KhpA is a small bacterial RNA-binding protein. The site addressed here was a largely helical surface, where hydrophobic side chains lay beside serine, threonine and several basic residues.

Target sequence: MKELVEYIAKSIVDHPEEVSVSEVEGKKAMVLELKVHPDDMGKVIGKQGRIAKSIRTVVSAAAIRENKRVMVEIVQ

Starting nanobody: QVQLVESGGGLVQAGGSLRLSCAASGATSGIDVMTWFRQAPGKEREFVAAVFLLLGKATYLPSVKGRFTISRDNAKNTVYLQMSSLKPEDTAVYYCGGNAYSDSSSEDSKFYWGQGTQVTVSS

Structure prediction before any mutation:
Amino acid sequence: MKELVEYIAKSIVDHPEEVSVSEVEGKKAMVLELKVHPDDMGKVIGKQGRIAKSIRTVVSAAAIRENKRVMVEIVQ
Amino acid sequence: QVQLVESGGGLVQAGGSLRLSCAASGATSGIDVMTWFRQAPGKEREFVAAVFLLLGKATYLPSVKGRFTISRDNAKNTVYLQMSSLKPEDTAVYYCGGNAYSDSSSEDSKFYWGQGTQVTVSS
């Protein structure tokens, strides 16, 4: 799942070298923290958060087949 | 309801090409992302490609980048996966997936899967 978030973010942003994803252990779910260059935050979130929702939708669709709950958080 | 129907699969020799199609039909107020996943026998379903329609940006699994191209028909709601330089390891059932918003709520979407189309690459 971590690599999938990286592939998506790197394809969207202007600074792919600044993309990183950290896995943070949660009790109910694994949290994937996506960090991007500050200038790319708007691209990853999108108007009304629609790009962020689309990223989460793709990641959730992939995770369902593995009986895992995964949350994607975009951090600064 | 939205239906996704894949076509274009088949048997091809290594080094060959195929174009898969995914047609979306049914009632929807919009689709933000269309995807391709694949599943080889005994393996988990894996991401292959996505196009984020609001951005016009595509994402690829690194092992297919440069060989596969995801694209959209400008008329709407049909997405293609052009596959070239095919390898035996590309053998899998390919699934189209996508989100769709209901007519009455722009904040809720559901993710839909097609039935899959078999791609077999022989050496």
């Amino acid at each position: 799942m971590k690599e999938l978030v990286e592939y998506i973010a790197k394809s969207i942003v202007d600074h792919p070298e600044e993309v990183s994803v950290s896995e943070v252990e949660g009790k109910k779910a694994m949290v994937l923290e996506l960090k991007v260059h500050p200038d790319d935050m708007g691209k990853v979130i999108g108007k009304q958060g629609r790009i962020a929702k689309s990223i989460r939708t793709v990641v959730s669709a992939a995770a369902i087949r593995e009986n895992k709950r995964v949350m994607v958080e975009i951090v600064q | 309801q939205v239906q996704l129907v894949e076509s274009g699969g088949g048997l091809v020799q290594a080094g060959g090409s195929l174009r898969l199609s995914c047609a979306a039909s049914g009632a929807t107020s919009g689709i933000d992302v269309m995807t391709w996943f694949r599943q080889a026998p005994g393996k988990e379903r894996e991401f292959v490609a996505a196009v984020f329609l609001l951005l016009g940006k595509a994402t690829y699994l690194p092992s297919v980048k440069g060989r596969f191209t995801i694209s959209r028909d400008n008329a709407k709601n049909t997405v293609y996966l052009q596959m070239s330089s095919l390898k035996p390891e590309d053998t899998a059932v390919y699934y189209c997936g996508g989100n769709a918003y209901s007519d009455s709520s722009s904040e809720d979407s559901k993710f839909y899967w097609g039935q899959g189309t078999q791609v077999t690459v022989s050496s």

All structures were modeled, so every binding effect below is a prediction rather than a measurement. Numbering is sequential along each chain, not an antibody scheme, and residues belong to the nanobody unless marked as the target's. Each mutant was built on the best design so far, the incumbent, and replaced it only by scoring above it.

The first mutant combined A to T at position 58, N to E at 99 and D to E at 108, and scored above the starting design. In CDR3, N99 had rested against target T57, whereas E99 hydrogen-bonded to target S54 and T57. T58 added a backbone hydrogen bond to target S11, and E108 grazed target K53. The new polar contacts plausibly helped, and all three swaps were kept.

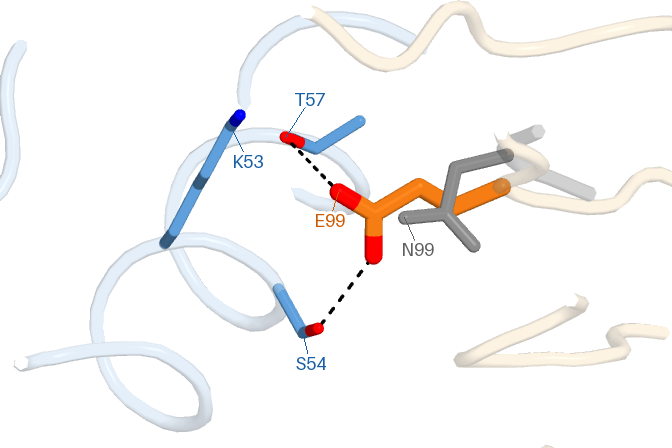
N to E at position 99, with the old side chain gray, the new one orange, and target K53, S54 and T57 blue. Each close-up shows one of several predicted models, with close polar atoms joined by dashes; the description keeps to bonds found in a majority of the models.

Swapping L to A at position 55 and S to A at 105 was predicted to boost binding. The small A55 gave up most of leucine's contact with target I12 and I51, while nearby K57 settled against target S11. Position 105 had no stable contact either way. Less bulk may have let CDR2 sit more comfortably, and both alanines were carried forward.

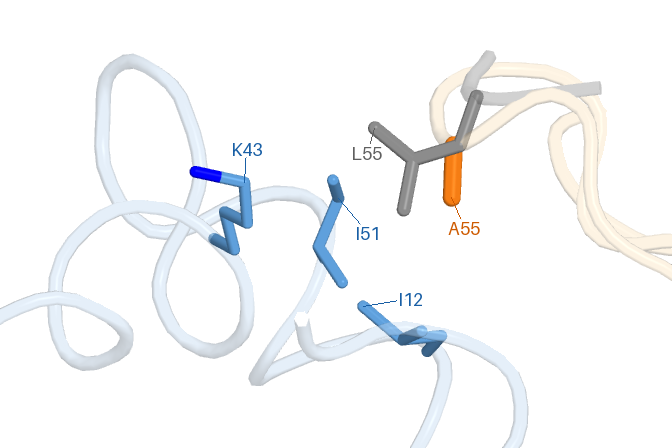
L to A at position 55, with target I12, K43 and I51.

Predicted affinity was lower with T to S at position 59, Y to D at 101 and F to L at 111. S59 kept the hydrogen bond to target S11 but lost target Y7, and L111 no longer reached target V58 or A61. D101 traded aromatic packing for a salt bridge to target K53, apparently too little compensation.

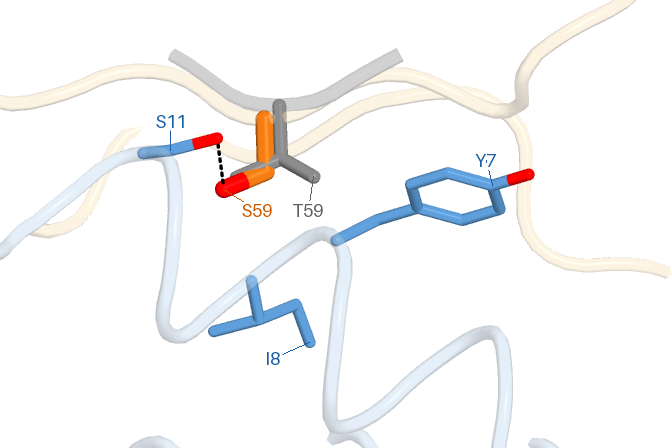
T to S at position 59, with target Y7, I8 and S11.

A mutant with T to I at position 59 and Y to W at 101 scored far below the incumbent. Isoleucine preserved the packing but had no hydroxyl to bond with target S11, and W101 held target R50 while losing target K53. Threonine may suit position 59 because it offers both a methyl and a hydroxyl.

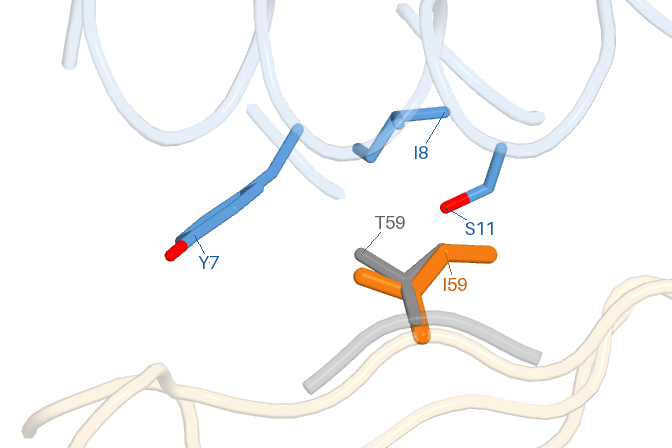
T to I at position 59, with target Y7, I8 and S11.

With L to R at position 54 and K to D at 110, predicted affinity was higher, and this mutant became the incumbent. Like leucine, R54 lay against target R50 and I51, despite bringing two positive charges together. D110 only brushed target T57, but E107 gained a salt bridge to target R56. A more acidic CDR3 may have suited this basic helix, though neither swap was tested alone.

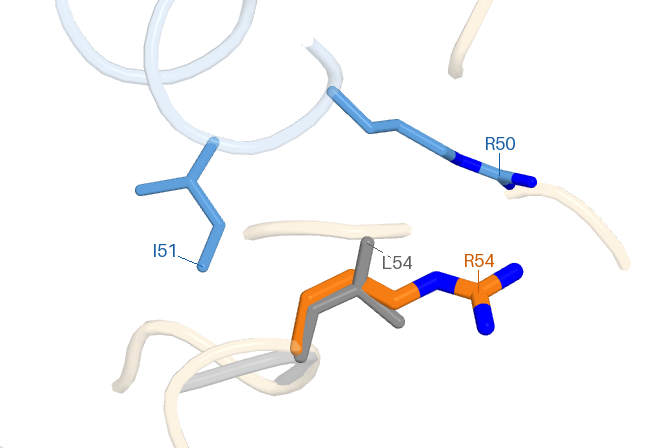
L to R at position 54, with target R50 and I51.

Changing V to L at position 33 and K to V at 57 was predicted to diminish binding. L33 still met target S54 and V58, but neighboring T35 lost target V58 and F52 lost target I55, suggesting crowding. The shorter V57 retained target S11 but fell short of target I12.

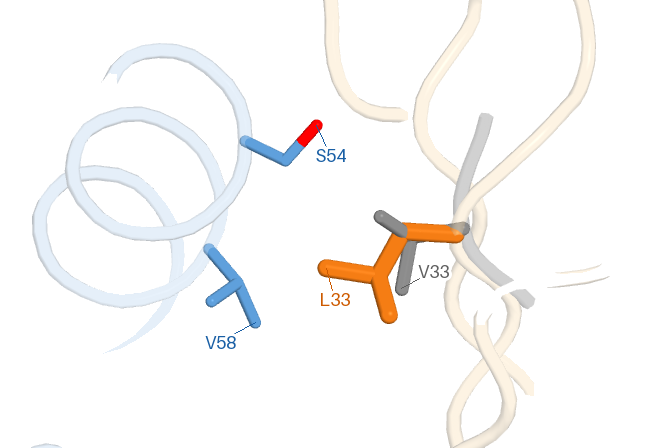
V to L at position 33, with target S54 and V58.

The combination of D to Y at position 32, T to S at 35 and S to A at 109 scored far below the incumbent. D32 had formed a salt bridge with target R50, T35 had touched target V58, and S109 had made a backbone hydrogen bond to target T57. Tyrosine cannot supply that charge pair, but the mutant could not be placed reliably, leaving the cause uncertain.

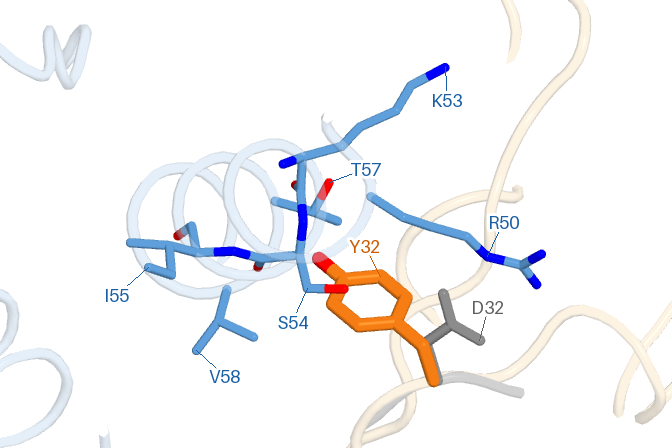
D to Y at position 32, overlaid on the earlier design's pose, with target residues including R50, K53 and S54.

Predicted affinity was much lower after swapping R to E at position 54 and S to Y at 106. Glutamate might seem a natural partner for target R50, yet it only skimmed that residue and target I51, where arginine had packed. Y106 also lost serine's backbone hydrogen bond to target K53.

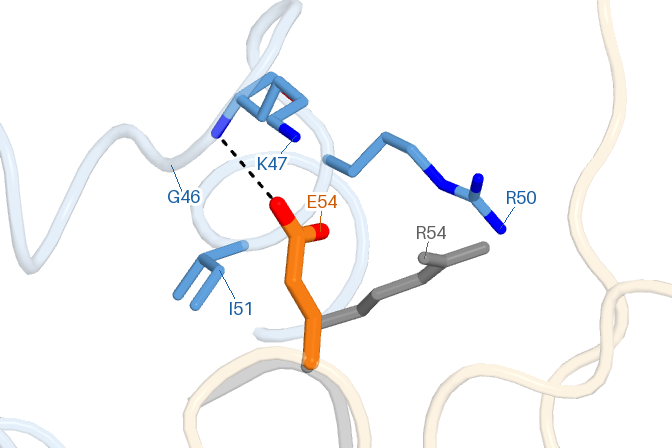
R to E at position 54, with target G46, K47, R50 and I51.

Together, K to Q at position 57, Y to W at 101 and S to E at 109 were predicted to diminish binding sharply. The original residues had engaged target S11, I12, R50, K53 and T57. No trustworthy pose emerged to show what replaced those contacts.

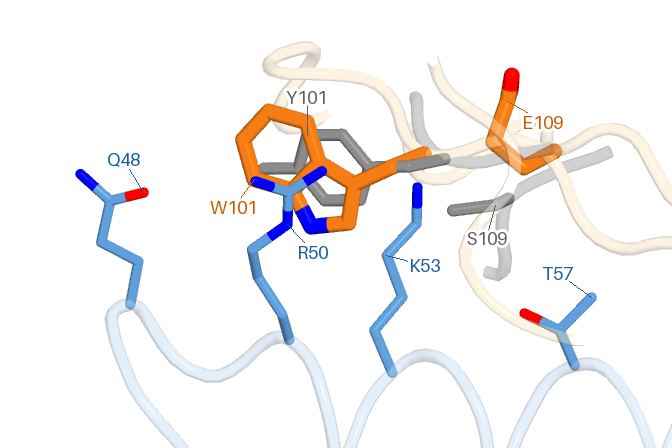
Y to W at position 101 and S to E at 109, with target Q48, R50, K53 and T57.

The mutant carrying F to L at position 52 and S to A at 109 scored far below the incumbent. The F52 ring had spanned target I8, S54, I55 and V58, at the hydrophobic center of the site. Leucine may have been too small for that role, but the modeled arrangement was unreliable, and A109 could share the blame.

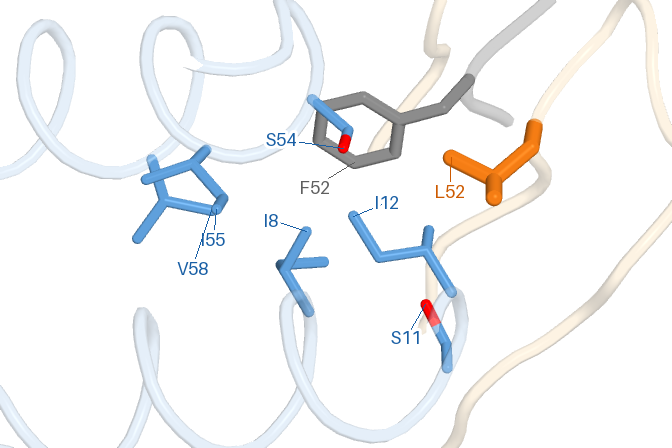
F to L at position 52, with target residues including I8, S54, I55 and V58.

Swaps of R to V at position 54 and K to M at 57 gave much lower predicted affinity. Methionine preserved lysine's contacts with target S11 and I12, without the charge. V54 touched target R50 but missed target I51, and F52 lost target I55, hinting that reach mattered at position 54.

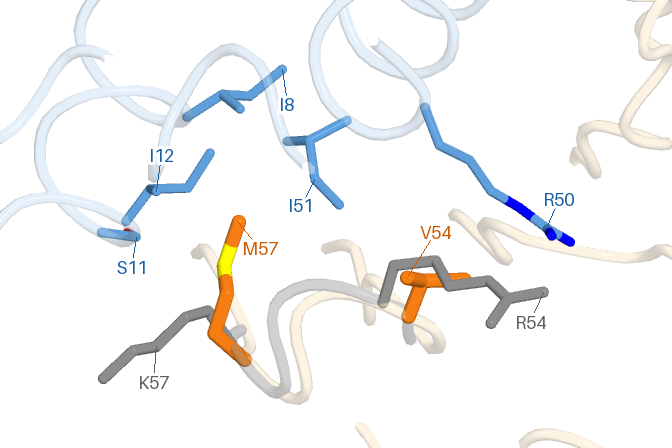
K to M at position 57 and R to V at 54, with target I8, S11, I12, R50 and I51.

A mutant with K to R at position 57, E to D at 99 and E to D at 108 scored far below the incumbent. R57 gained a salt bridge to target D14, though it also approached the positive target K43. Both acids became a methylene shorter: D99 lost the hydrogen bond to target S54, and D108 lost the hold that E108 had by then gained on target R56 and S60. Charge without length seemed insufficient.

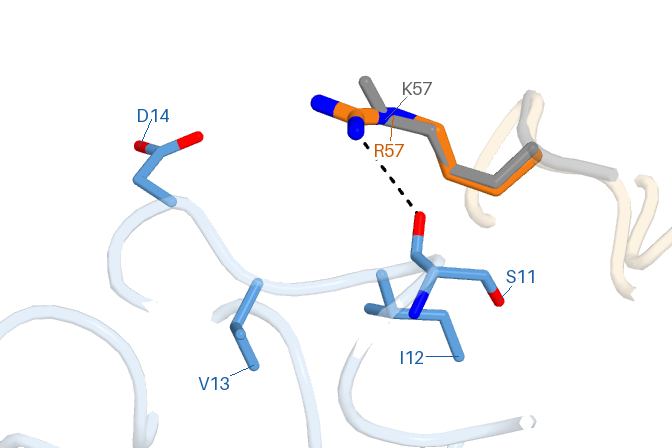
K to R at position 57, with target S11, I12, V13 and D14.

Pairing V to I at position 33 with E to D at 108 was predicted to diminish binding greatly. D108 again let go of target R56 and S60. I33 kept valine's partners, but F52 shifted from target I55 toward target I12 and I51, so either swap could have contributed.

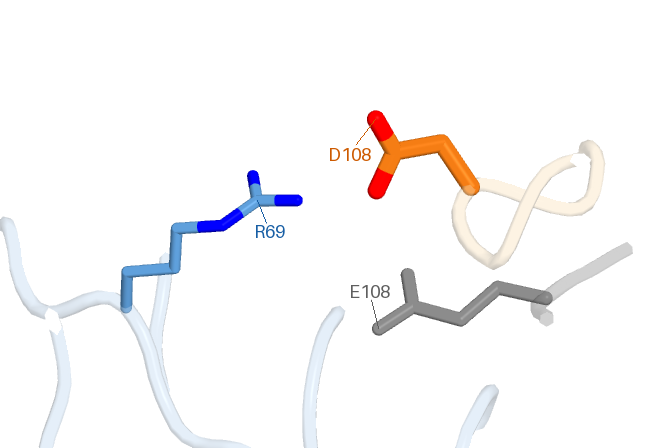
E to D at position 108, with the old binder overlaid on the new pose and target R69 drawn.

Predicted affinity was far lower with R to A at position 54 and D to K at 110. Alanine lost target R50 and scarcely reached target I51. K110 found no stable partner and returned a positive charge to a loop facing basic residues, which was probably unfavorable.

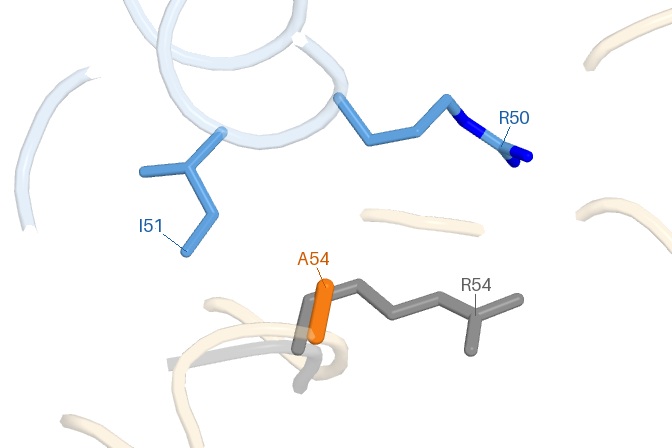
R to A at position 54, with target R50 and I51.

Reverting A to L at position 55 and E to N at 99 produced a mutant that scored far below the incumbent. L55 reached target I51 again, but R54 lost target R50 and I51, as though the neighbors competed for room. N99 made the same contacts as glutamate, so any cost there was not apparent from contacts alone.

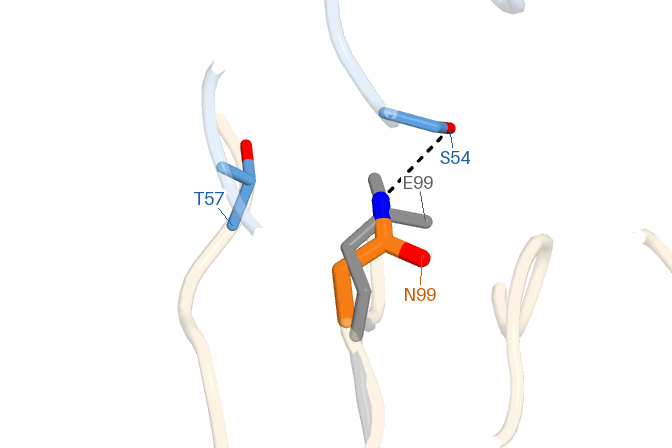
E to N at position 99, with target S54 and T57.

With G to N at position 30 and A to L at 55, predicted affinity was lower. N30 lost glycine's faint touch on target R50. Once more L55 gained target I51 as R54 lost it, supporting the idea of crowding. The milder drop hinted that removing E99 had added to the previous mutant's loss.

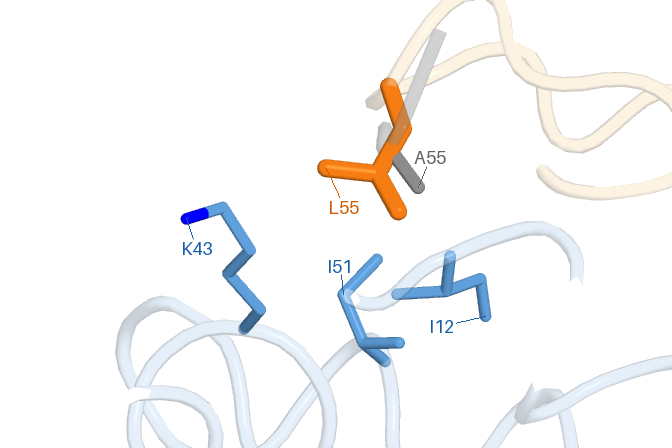
A to L at position 55, with target I12, K43 and I51.

Swapping E to R at position 99 and D to Q at 103 was predicted to diminish binding severely. R99 hydrogen-bonded to target T57 instead of target S54 and lay against target K53. That lysine lost its light contact with position 103, its packing with Y101 and its backbone hydrogen bonds with S104 and S106. The more positive loop probably fitted poorly around it.

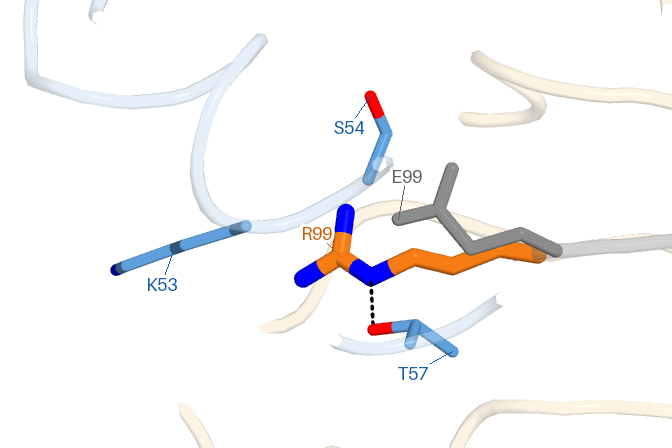
E to R at position 99, with target K53, S54 and T57.

The best design overall was the fifth mutant, which had accumulated R54, A55, T58, E99, A105, E108 and D110. It scored far above the starting nanobody, and its interface was modeled with confidence.

Final sequence: QVQLVESGGGLVQAGGSLRLSCAASGATSGIDVMTWFRQAPGKEREFVAAVFLRAGKTTYLPSVKGRFTISRDNAKNTVYLQMSSLKPEDTAVYYCGGEAYSDSASEESDFYWGQGTQVTVSS

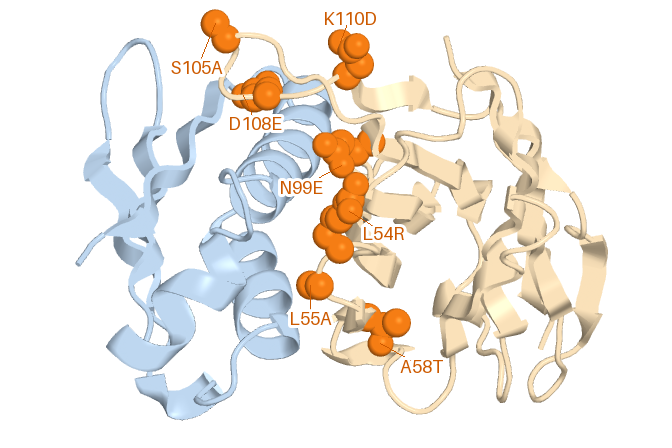
The final complex, with the target pale blue, the binder pale orange and side chains that differ from the start as orange spheres.

Because swaps always came in groups, the preferences at single positions remain inferences. Over the target's hydrophobic patch, the predictions favored an aromatic F52 beside a compact V33, with T59 both packing against target Y7 and I8 and bonding to target S11. Around target R50, I51 and I12, they favored an acidic D32, long side chains in R54 and K57, and a small A55 between those two.

Along the basic helix, the predictions favored an acidic CDR3 with reach: E99 for target S54, E107 for target R56 and E108 for target S60. Aromatic Y101 and F111 and backbone hydrogen bonds to target K53 completed that surface. They argued against extra bulk at positions 33 and 55, shorter side chains at 52, 54, 99 and 108, and added positive charge in CDR3.